# Nanobody swaps against a YopX domain protein

The target is a YopX protein domain-containing protein from Bacillales.

Target sequence: MDKKIQVSRPIKFRAWDVFAKEMDYEVTIDPDGKVAAFNPLDGQYVRGFSDDEKVLMQYTGLKDRNGKEIYEGDVIQMDCGCDSEYGCSHGPWHGYVKWDPETASYELRDMDGRWSGEAFEESMTDEYLVVGNIYETPLEDTP

Starting nanobody, numbered sequentially along the chain: EVQLVESGGGLVQAGGSLRLSCVASGITQQSPLMAWYRQPPGNERDWVATIYGTTTFYADSVKGRFTVSRDNAKNTLYLQMNSLEPEDTATYYCWDAVHEIWGQGTLVTVSS

A model of the two together, with the target as the first chain:
Amino acid sequence: MDKKIQVSRPIKFRAWDVFAKEMDYEVTIDPDGKVAAFNPLDGQYVRGFSDDEKVLMQYTGLKDRNGKEIYEGDVIQMDCGCDSEYGCSHGPWHGYVKWDPETASYELRDMDGRWSGEAFEESMTDEYLVVGNIYETPLEDTP
Amino acid sequence: EVQLVESGGGLVQAGGSLRLSCVASGITQQSPLMAWYRQPPGNERDWVATIYGTTTFYADSVKGRFTVSRDNAKNTLYLQMNSLEPEDTATYYCWDAVHEIWGQGTLVTVSS
Repeated sequence: MDKKIQVSRPIKFRAWDVFAKEMDYEVTIDPDGKVAAFNPLDGQYVRGFSDDEKVLMQYTGLKDRNGKEIYEGDVIQMDCGCDSEYGCSHGPWHGYVKWDPETASYELRDMDGRWSGEAFEESMTDEYLVVGNIYETPLEDTP
Repeated sequence: EVQLVESGGGLVQAGGSLRLSCVASGITQQSPLMAWYRQPPGNERDWVATIYGTTTFYADSVKGRFTVSRDNAKNTLYLQMNSLEPEDTATYYCWDAVHEIWGQGTLVTVSS
């Protein structure tokens, strides 16, 4: 029995539930590109959730240096590249992953919301560490 | 609908202090990632400070003088501005990364 052939990358999503304040990695997407709501009694499709109810984020197709899947909205840490025998006073860089409709691609933004000047790309994944996302409040200090 | 409302701006002498507030209305949780910007008269908006959870980031021009903080119970973001200089004169805006919205701004004027 043949498996369905995937495109160049896995296509999957997560959604931030605005009211429950939790991330859901088990979502179904309706034909309009919204998270689908189903009737719990009979399993029938009811409607798509609005963006005010569930915020949809796509898997970027890339994994961080620990193999964690990187999604739109994830906060990325990159350690400084200093090569000093006596240590380094620089802190790590932080940014987040955002879809840019003008370029039809994911980009890295500085924590100030501006484009970081760095491409979001597979060749850099050994430098990336997912440390959170812009929707969930961090439970402890971010390194 | 989520809105951001800044307050606390005004006229202050060089060396003085002000505390700005940014209140999110619409009874929603503030984003874990929020920022302060400022727009000097006749110039573009410049980044001032960012908070992500408890971690803070500052523009070099304000490090050691400005402190960003928040009170989650009051859904309020703060900017404490000390040792103000005439170059700090600007309209100050708060920004929410999740909703991608700006406040209306609050004017700070620092006289020499």

All structures and binding effects here come from computation rather than experiment.

## CDR2 and its neighbors

The first mutant combines Y52I and A97F. In the starting template, Y52 lies against target V75, M111, N133 and P138 and hydrogen bonds to the N133 backbone, while A97 grazes target I134. The pair is predicted to weaken binding greatly. No reliable pose emerges, so lost aromatic surface at 52 and crowding at 97 are only possible causes.

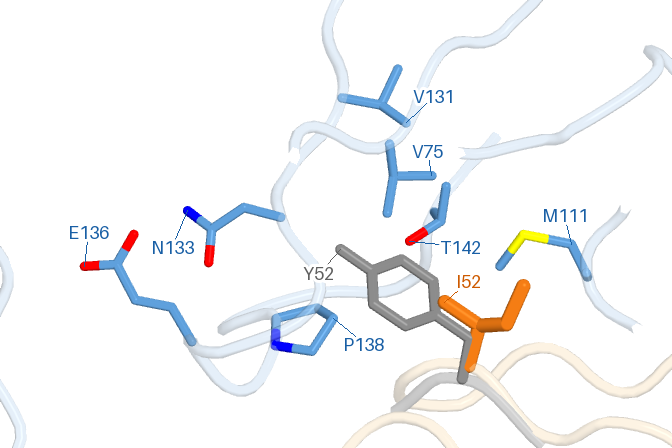
Y52I laid onto the template's pose near target V75, M111 and N133, with the old side chain gray, the new one orange and target residues blue. These views use one predicted model apiece and draw its polar contacts as dashes; the text follows the consensus of the predictions, so the two can differ.

Next come S31N, Y52F and G53T. Flanking the tyrosine's contacts, S31 brushes target I134 and G53 brushes target P138. Predicted affinity is far lower, and the placement is uncertain. Phenylalanine lacks the tyrosine hydroxyl, and threonine may restrict a turn that glycine allows.

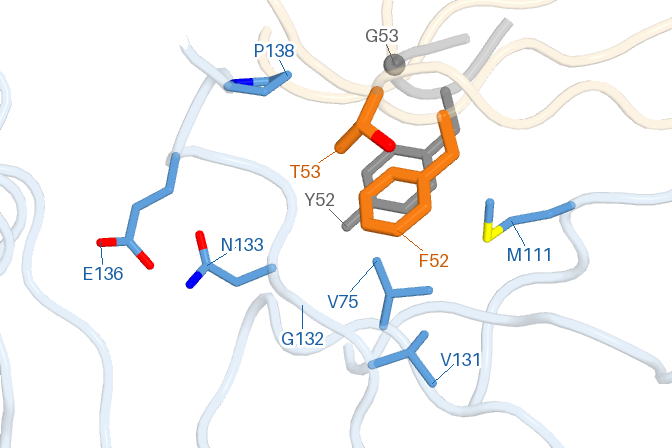
Y52F and G53T near target V75, M111, N133 and P138.

T50D, F57T and V98I leave the tyrosine alone. T50 touches target M111 and hydrogen bonds to its backbone, F57 rests on target H94 and M111, and V98 meets target I134 and Y135. These swaps are expected to hurt badly. With no dependable pose, one guess is that adding a charge and removing a ring spoil the nonpolar cover over M111.

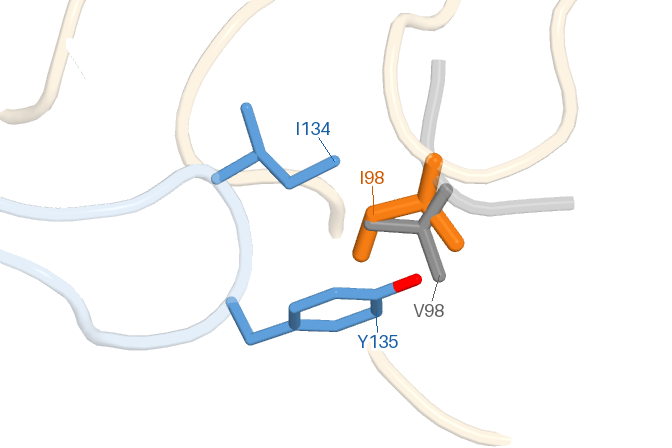
V98I beside target I134 and Y135.

L33F joins Y52F and G53A. L33 sits against target Y96, M111 and I134, sharing M111 with Y52, while G53 is at the edge of target P138. Predicted affinity decreases sharply, leaving no trustworthy pose. A ring may be too bulky at 33, though the CDR2 swaps could equally be responsible.

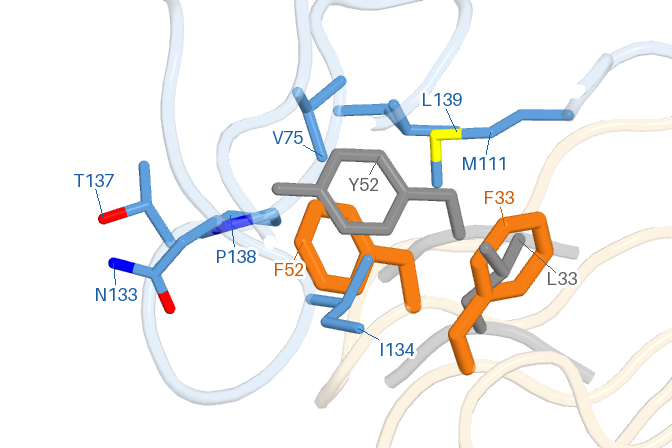
Y52F and L33F near target V75, M111, N133 and I134.

S31P, Y52I and V98A alter all three loops. S31 and V98 both reach target I134, and Y52 spans target V75 to P138. The combination is predicted to be very harmful. The complex is not modelled reliably, but smaller side chains at 52 and 98 plausibly leave hydrophobic surface uncovered.

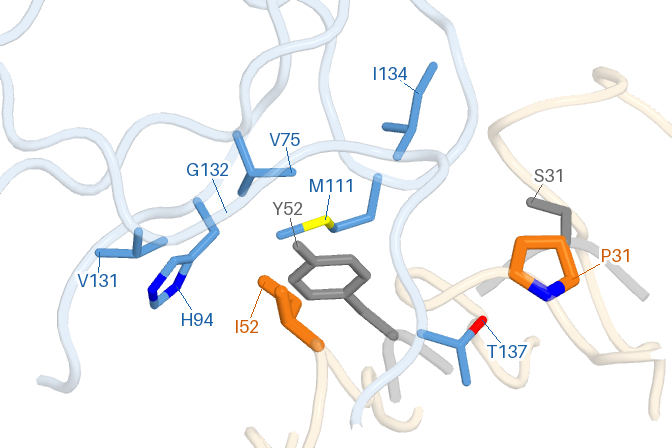
Y52I and S31P near target V75, M111 and I134.

The following mutant carries P32E, L33V and Y52D. P32 runs along target I134 through T137, and L33 and Y52 both touch target M111. It is predicted to weaken binding severely, and no clear pose results. Carboxylates are costly to bury, which may matter beside these nonpolar residues.

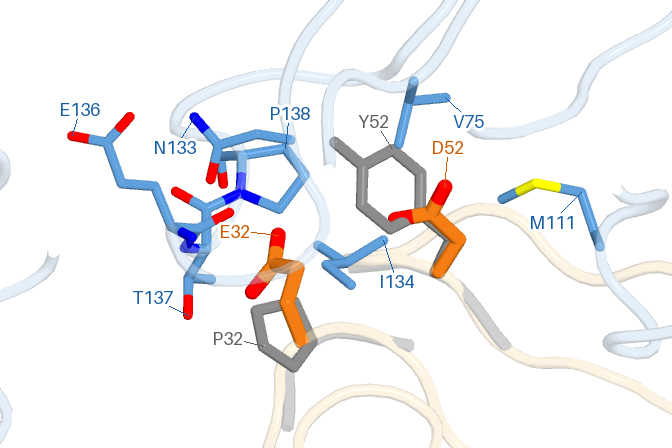
Y52D and P32E laid onto the template's pose near target V75, M111, I134 and E136.

S31N is now paired with Y52W, changing the light contact with target I134 and the ring beside target V75 and M111. Predicted affinity increases. W52 keeps the tyrosine's partners and its hydrogen bond to the target N133 backbone, and also reaches target V131 and G132. N31 makes no steady contact, so the broader ring is the likelier cause, although it is not tested alone. This mutant becomes the template.

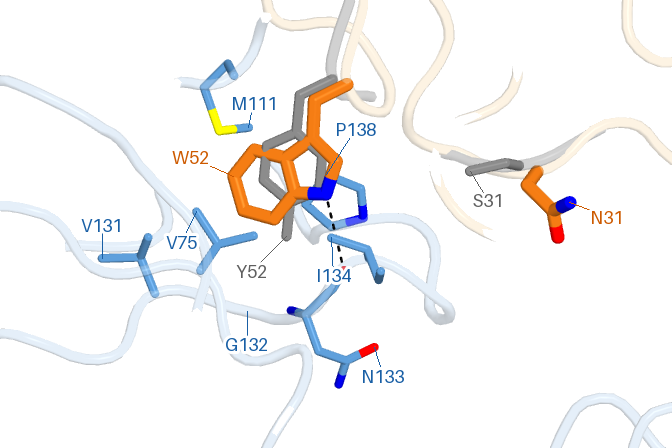
Y52W and S31N near target V75, M111, V131, G132 and N133.

## CDR1 along target I134 to T137

T28E, P32N, W52M and V98L go in together. T28 skims target K21, P32 and V98 share target I134 and Y135, and W52 covers the patch around target M111. The set is expected to hurt substantially. No pose is dependable, but flexible methionine may be a poor substitute for a flat indole.

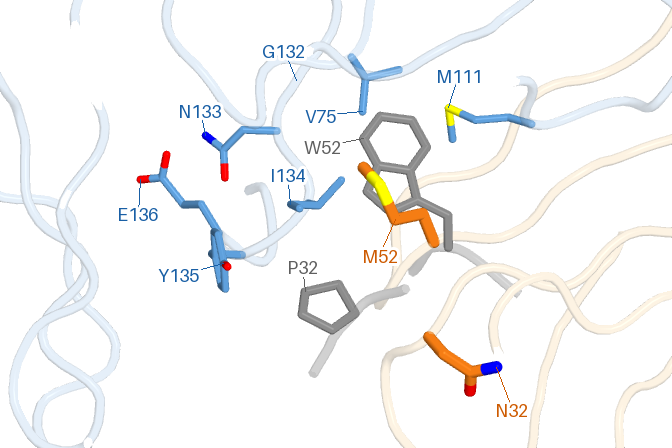
W52M and P32N near target V75, M111, I134 and Y135.

Another mutant keeps W52 and makes T28Y, P32K, L33I and V98A. T28 is marginally in contact with target K21, and the other old residues converge on target I134. Predicted affinity is much lower, with the binding mode unresolved. Reshaping so much around I134 at once may undo the fit.

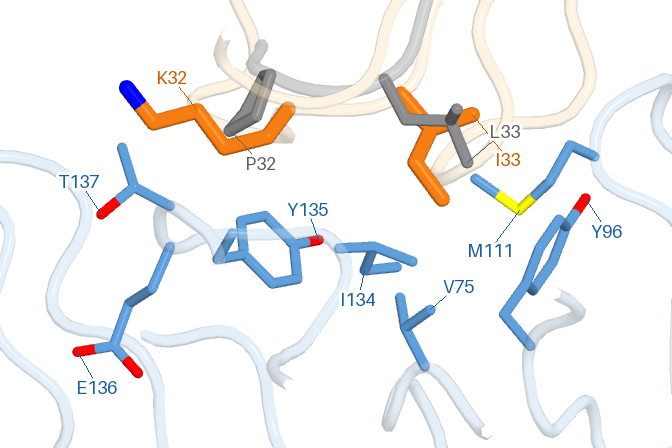
P32K and L33I near target Y96, M111, I134 and Y135.

P32F comes with E100D. P32 follows target I134 through T137, and E100 forms salt bridges with target K98 and R109 in this template. The swaps are predicted to weaken binding markedly. F32 retains only target Y135, and D100 has no stable partner. Both losses probably contribute, the shorter acid apparently falling short in this setting.

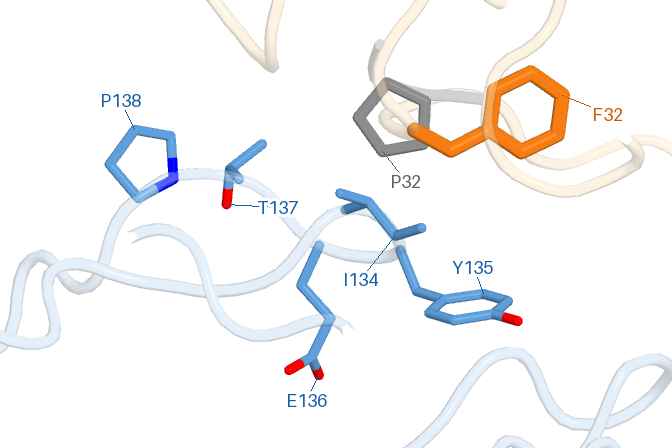
P32F beside target I134, Y135, E136 and T137.

## CDR3 and the surrounding loops

W52H, T54Y and W95Y each put in a different ring. W52 covers target V75, M111 and their neighbors, T54 grazes target E140, and W95 lies on target D112 and G113. Predicted affinity decreases steeply, without a credible pose. Histidine may be too small and polar for position 52, but its effect cannot be separated from the others.

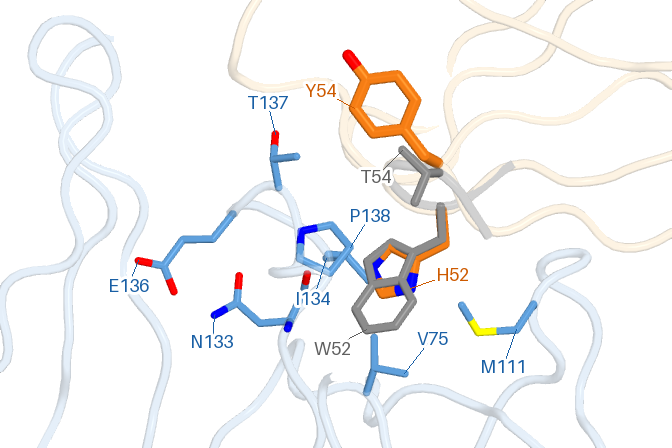
W52H and T54Y laid onto the template's pose near target V75, M111, N133 and P138.

V98P and E100D change only CDR3, where V98 touches target I134 and Y135 and E100 pairs with target K98 and R109. This mutant is predicted to be harmful. P98 keeps the valine's partners, but D100 loses the salt bridges and binder P32 slips off target I134. The missing charge pairing is a likely cost.

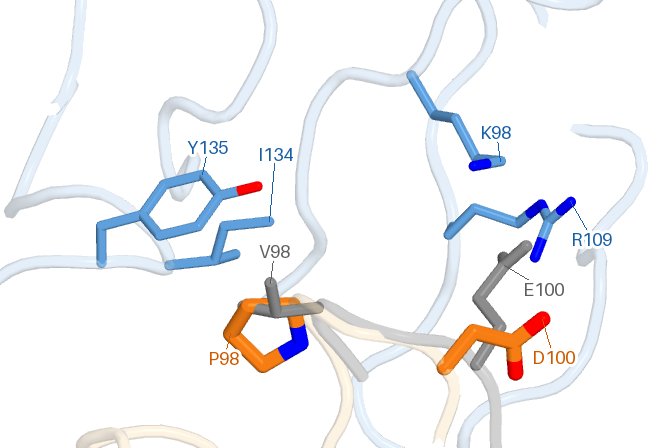
V98P and E100D near target K98, R109, I134 and Y135.

P32F and E100D return alongside W95F and H99Y. P32 lines target I134 through T137, W95 meets target D112 and G113, H99 has no steady contact, and E100 bridges to target K98 and R109. Together the swaps are predicted to strengthen binding.

F32 lies against target Y135 and E136, and D100 now holds the salt bridges to K98 and R109. F95 only brushes target Y96 and R109, Y99 stays free, and binder T28 picks up target D52. Since P32F and E100D fare poorly as a pair, the difference lies in W95F, H99Y or both, which perhaps let CDR3 settle with the aspartate in reach. All four swaps enter the template.

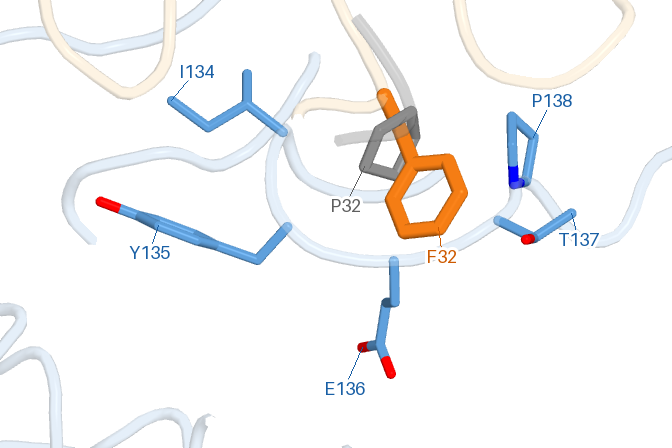
P32F next to target I134, Y135, E136 and T137.

Q30D, T55V and V98P follow. Neither Q30 nor T55 has a lasting target contact, while V98 rests on target I134 and Y135. Predicted affinity is higher. D30 forms a salt bridge with target K21, V55 meets target P138, and P98 keeps the valine's contacts.

CDR1 also rearranges. N31 gains target T137, F32 trades target E136 for W16, and L33 makes a backbone-to-backbone hydrogen bond with target I134. Binder T28 loses target D52, and binder Q29 loses a hydrogen bond to target W16. The added charge pair and nonpolar contact plausibly outweigh these losses, though no swap is isolated. This mutant is the new template.

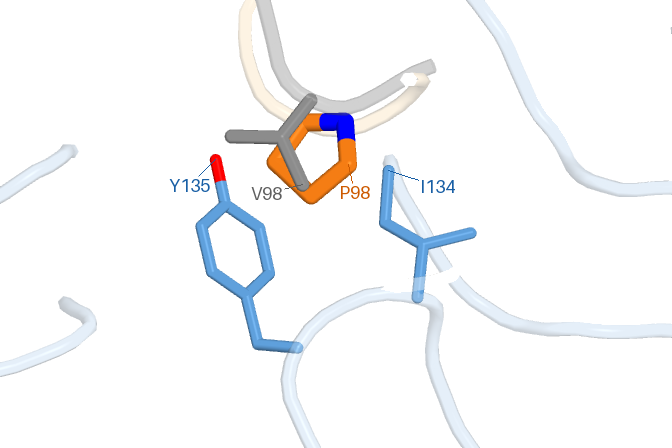
V98P against target I134 and Y135.

## Around target M111 and Y135

F32L, T50N, W52H and A97S are applied together. F32 touches target W16 and Y135, and A97 touches target Y96 and I134. T50 and W52 both contact target M111, and W52 now hydrogen bonds to the backbones of target N133 and E136. The mutant is expected to hurt considerably and has no convincing pose. Smaller or more polar side chains probably cover this surface less well.

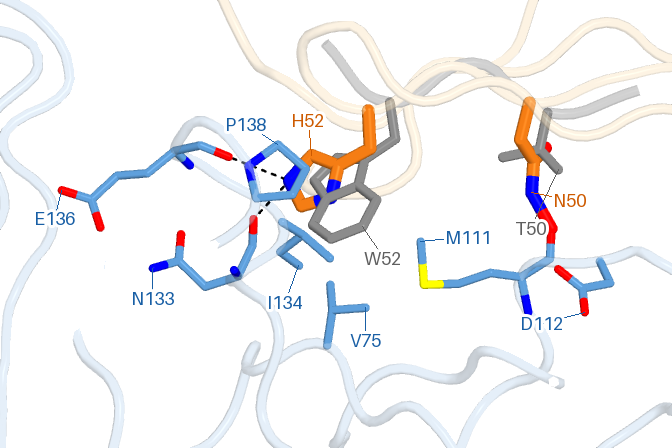
W52H and T50N near target V75, M111, D112 and N133.

F32L and T50N are also tried with F95A. Here the contacts at stake are F32 with target W16 and Y135, T50 with target M111, and F95 lightly with target Y96 and R109. Predicted affinity is far lower.

The pose shifts. L32 touches Y135 and E136 but not W16, N50 keeps the hydrogen bond to M111 without the packing, and A95 has no steady partner. Binder N31 leaves target T137, while L33 and W52 lose their hydrogen bonds to the target I134 and E136 backbones. The swapped residues may therefore help position their neighbors.

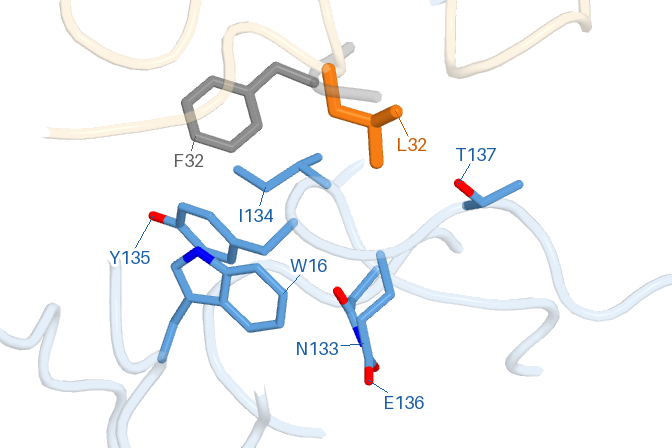
F32L near target W16, I134, Y135 and E136.

D30N, W52F and G53T alter the salt bridge to target K21, the ring over target M111, and a glycine skirting target T137 and P138. They are predicted to weaken binding greatly. Without a reliable pose, the lost charge, smaller ring and restricted turn all remain candidates.

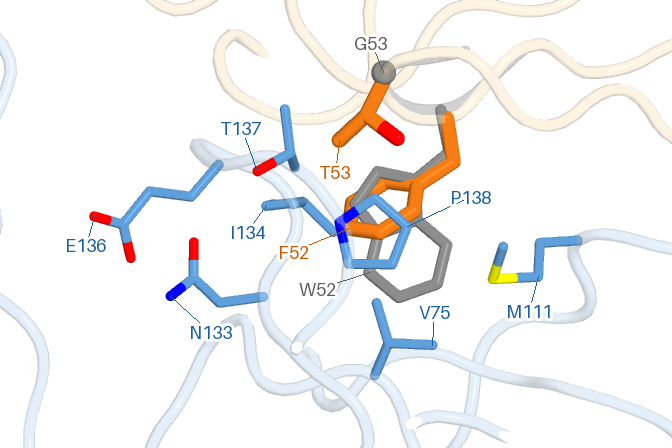
W52F and G53T laid onto the template's pose near target V75, M111, N133 and P138.

## What the target wants

The best design is the template carrying Q30D, S31N, P32F, Y52W, T55V, W95F, V98P, H99Y and E100D. Its interface is confidently modelled, and its predicted affinity is far higher than the start's.

Its sequence: EVQLVESGGGLVQAGGSLRLSCVASGITQDNFLMAWYRQPPGNERDWVATIWGTVTFYADSVKGRFTVSRDNAKNTLYLQMNSLEPEDTATYYCFDAPYDIWGQGTLVTVSS

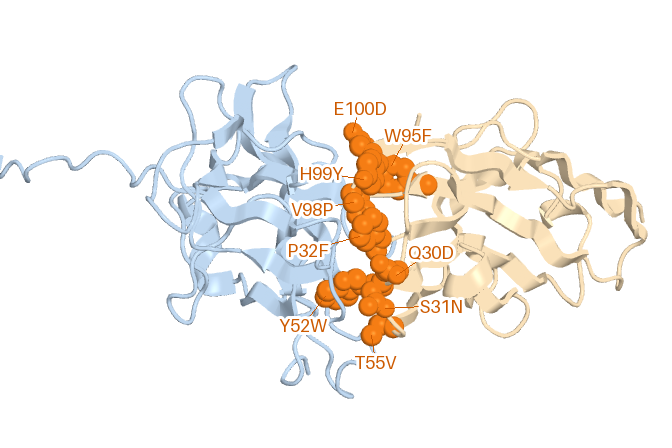
The whole final complex, with the target pale blue, the binder pale orange and side chains that differ from the start as orange spheres.

The predictions favor a large aromatic at binder position 52, with tryptophan covering target V75, M111, V131 to N133 and P138 and hydrogen bonding to the target backbone. Around it, binder L33, W47, T50 and F57 enclose target M111, and V55 adds nonpolar contact with target P138. Binder L33, A97 and P98 fit against target I134, while F32 meets target W16 and Y135.

At the edges, the predictions favor acids at binder 30, facing target K21, and binder 100, facing target K98 and R109. Context matters: F32, P98 and D100 are favored only in mutants that also carry F95 and Y99.

The predictions argue against smaller or charged residues at 52, replacing L33, T50 or G53, and cutting 95 down to alanine. Each of these warnings comes from combined swaps, so it is less certain for any single position.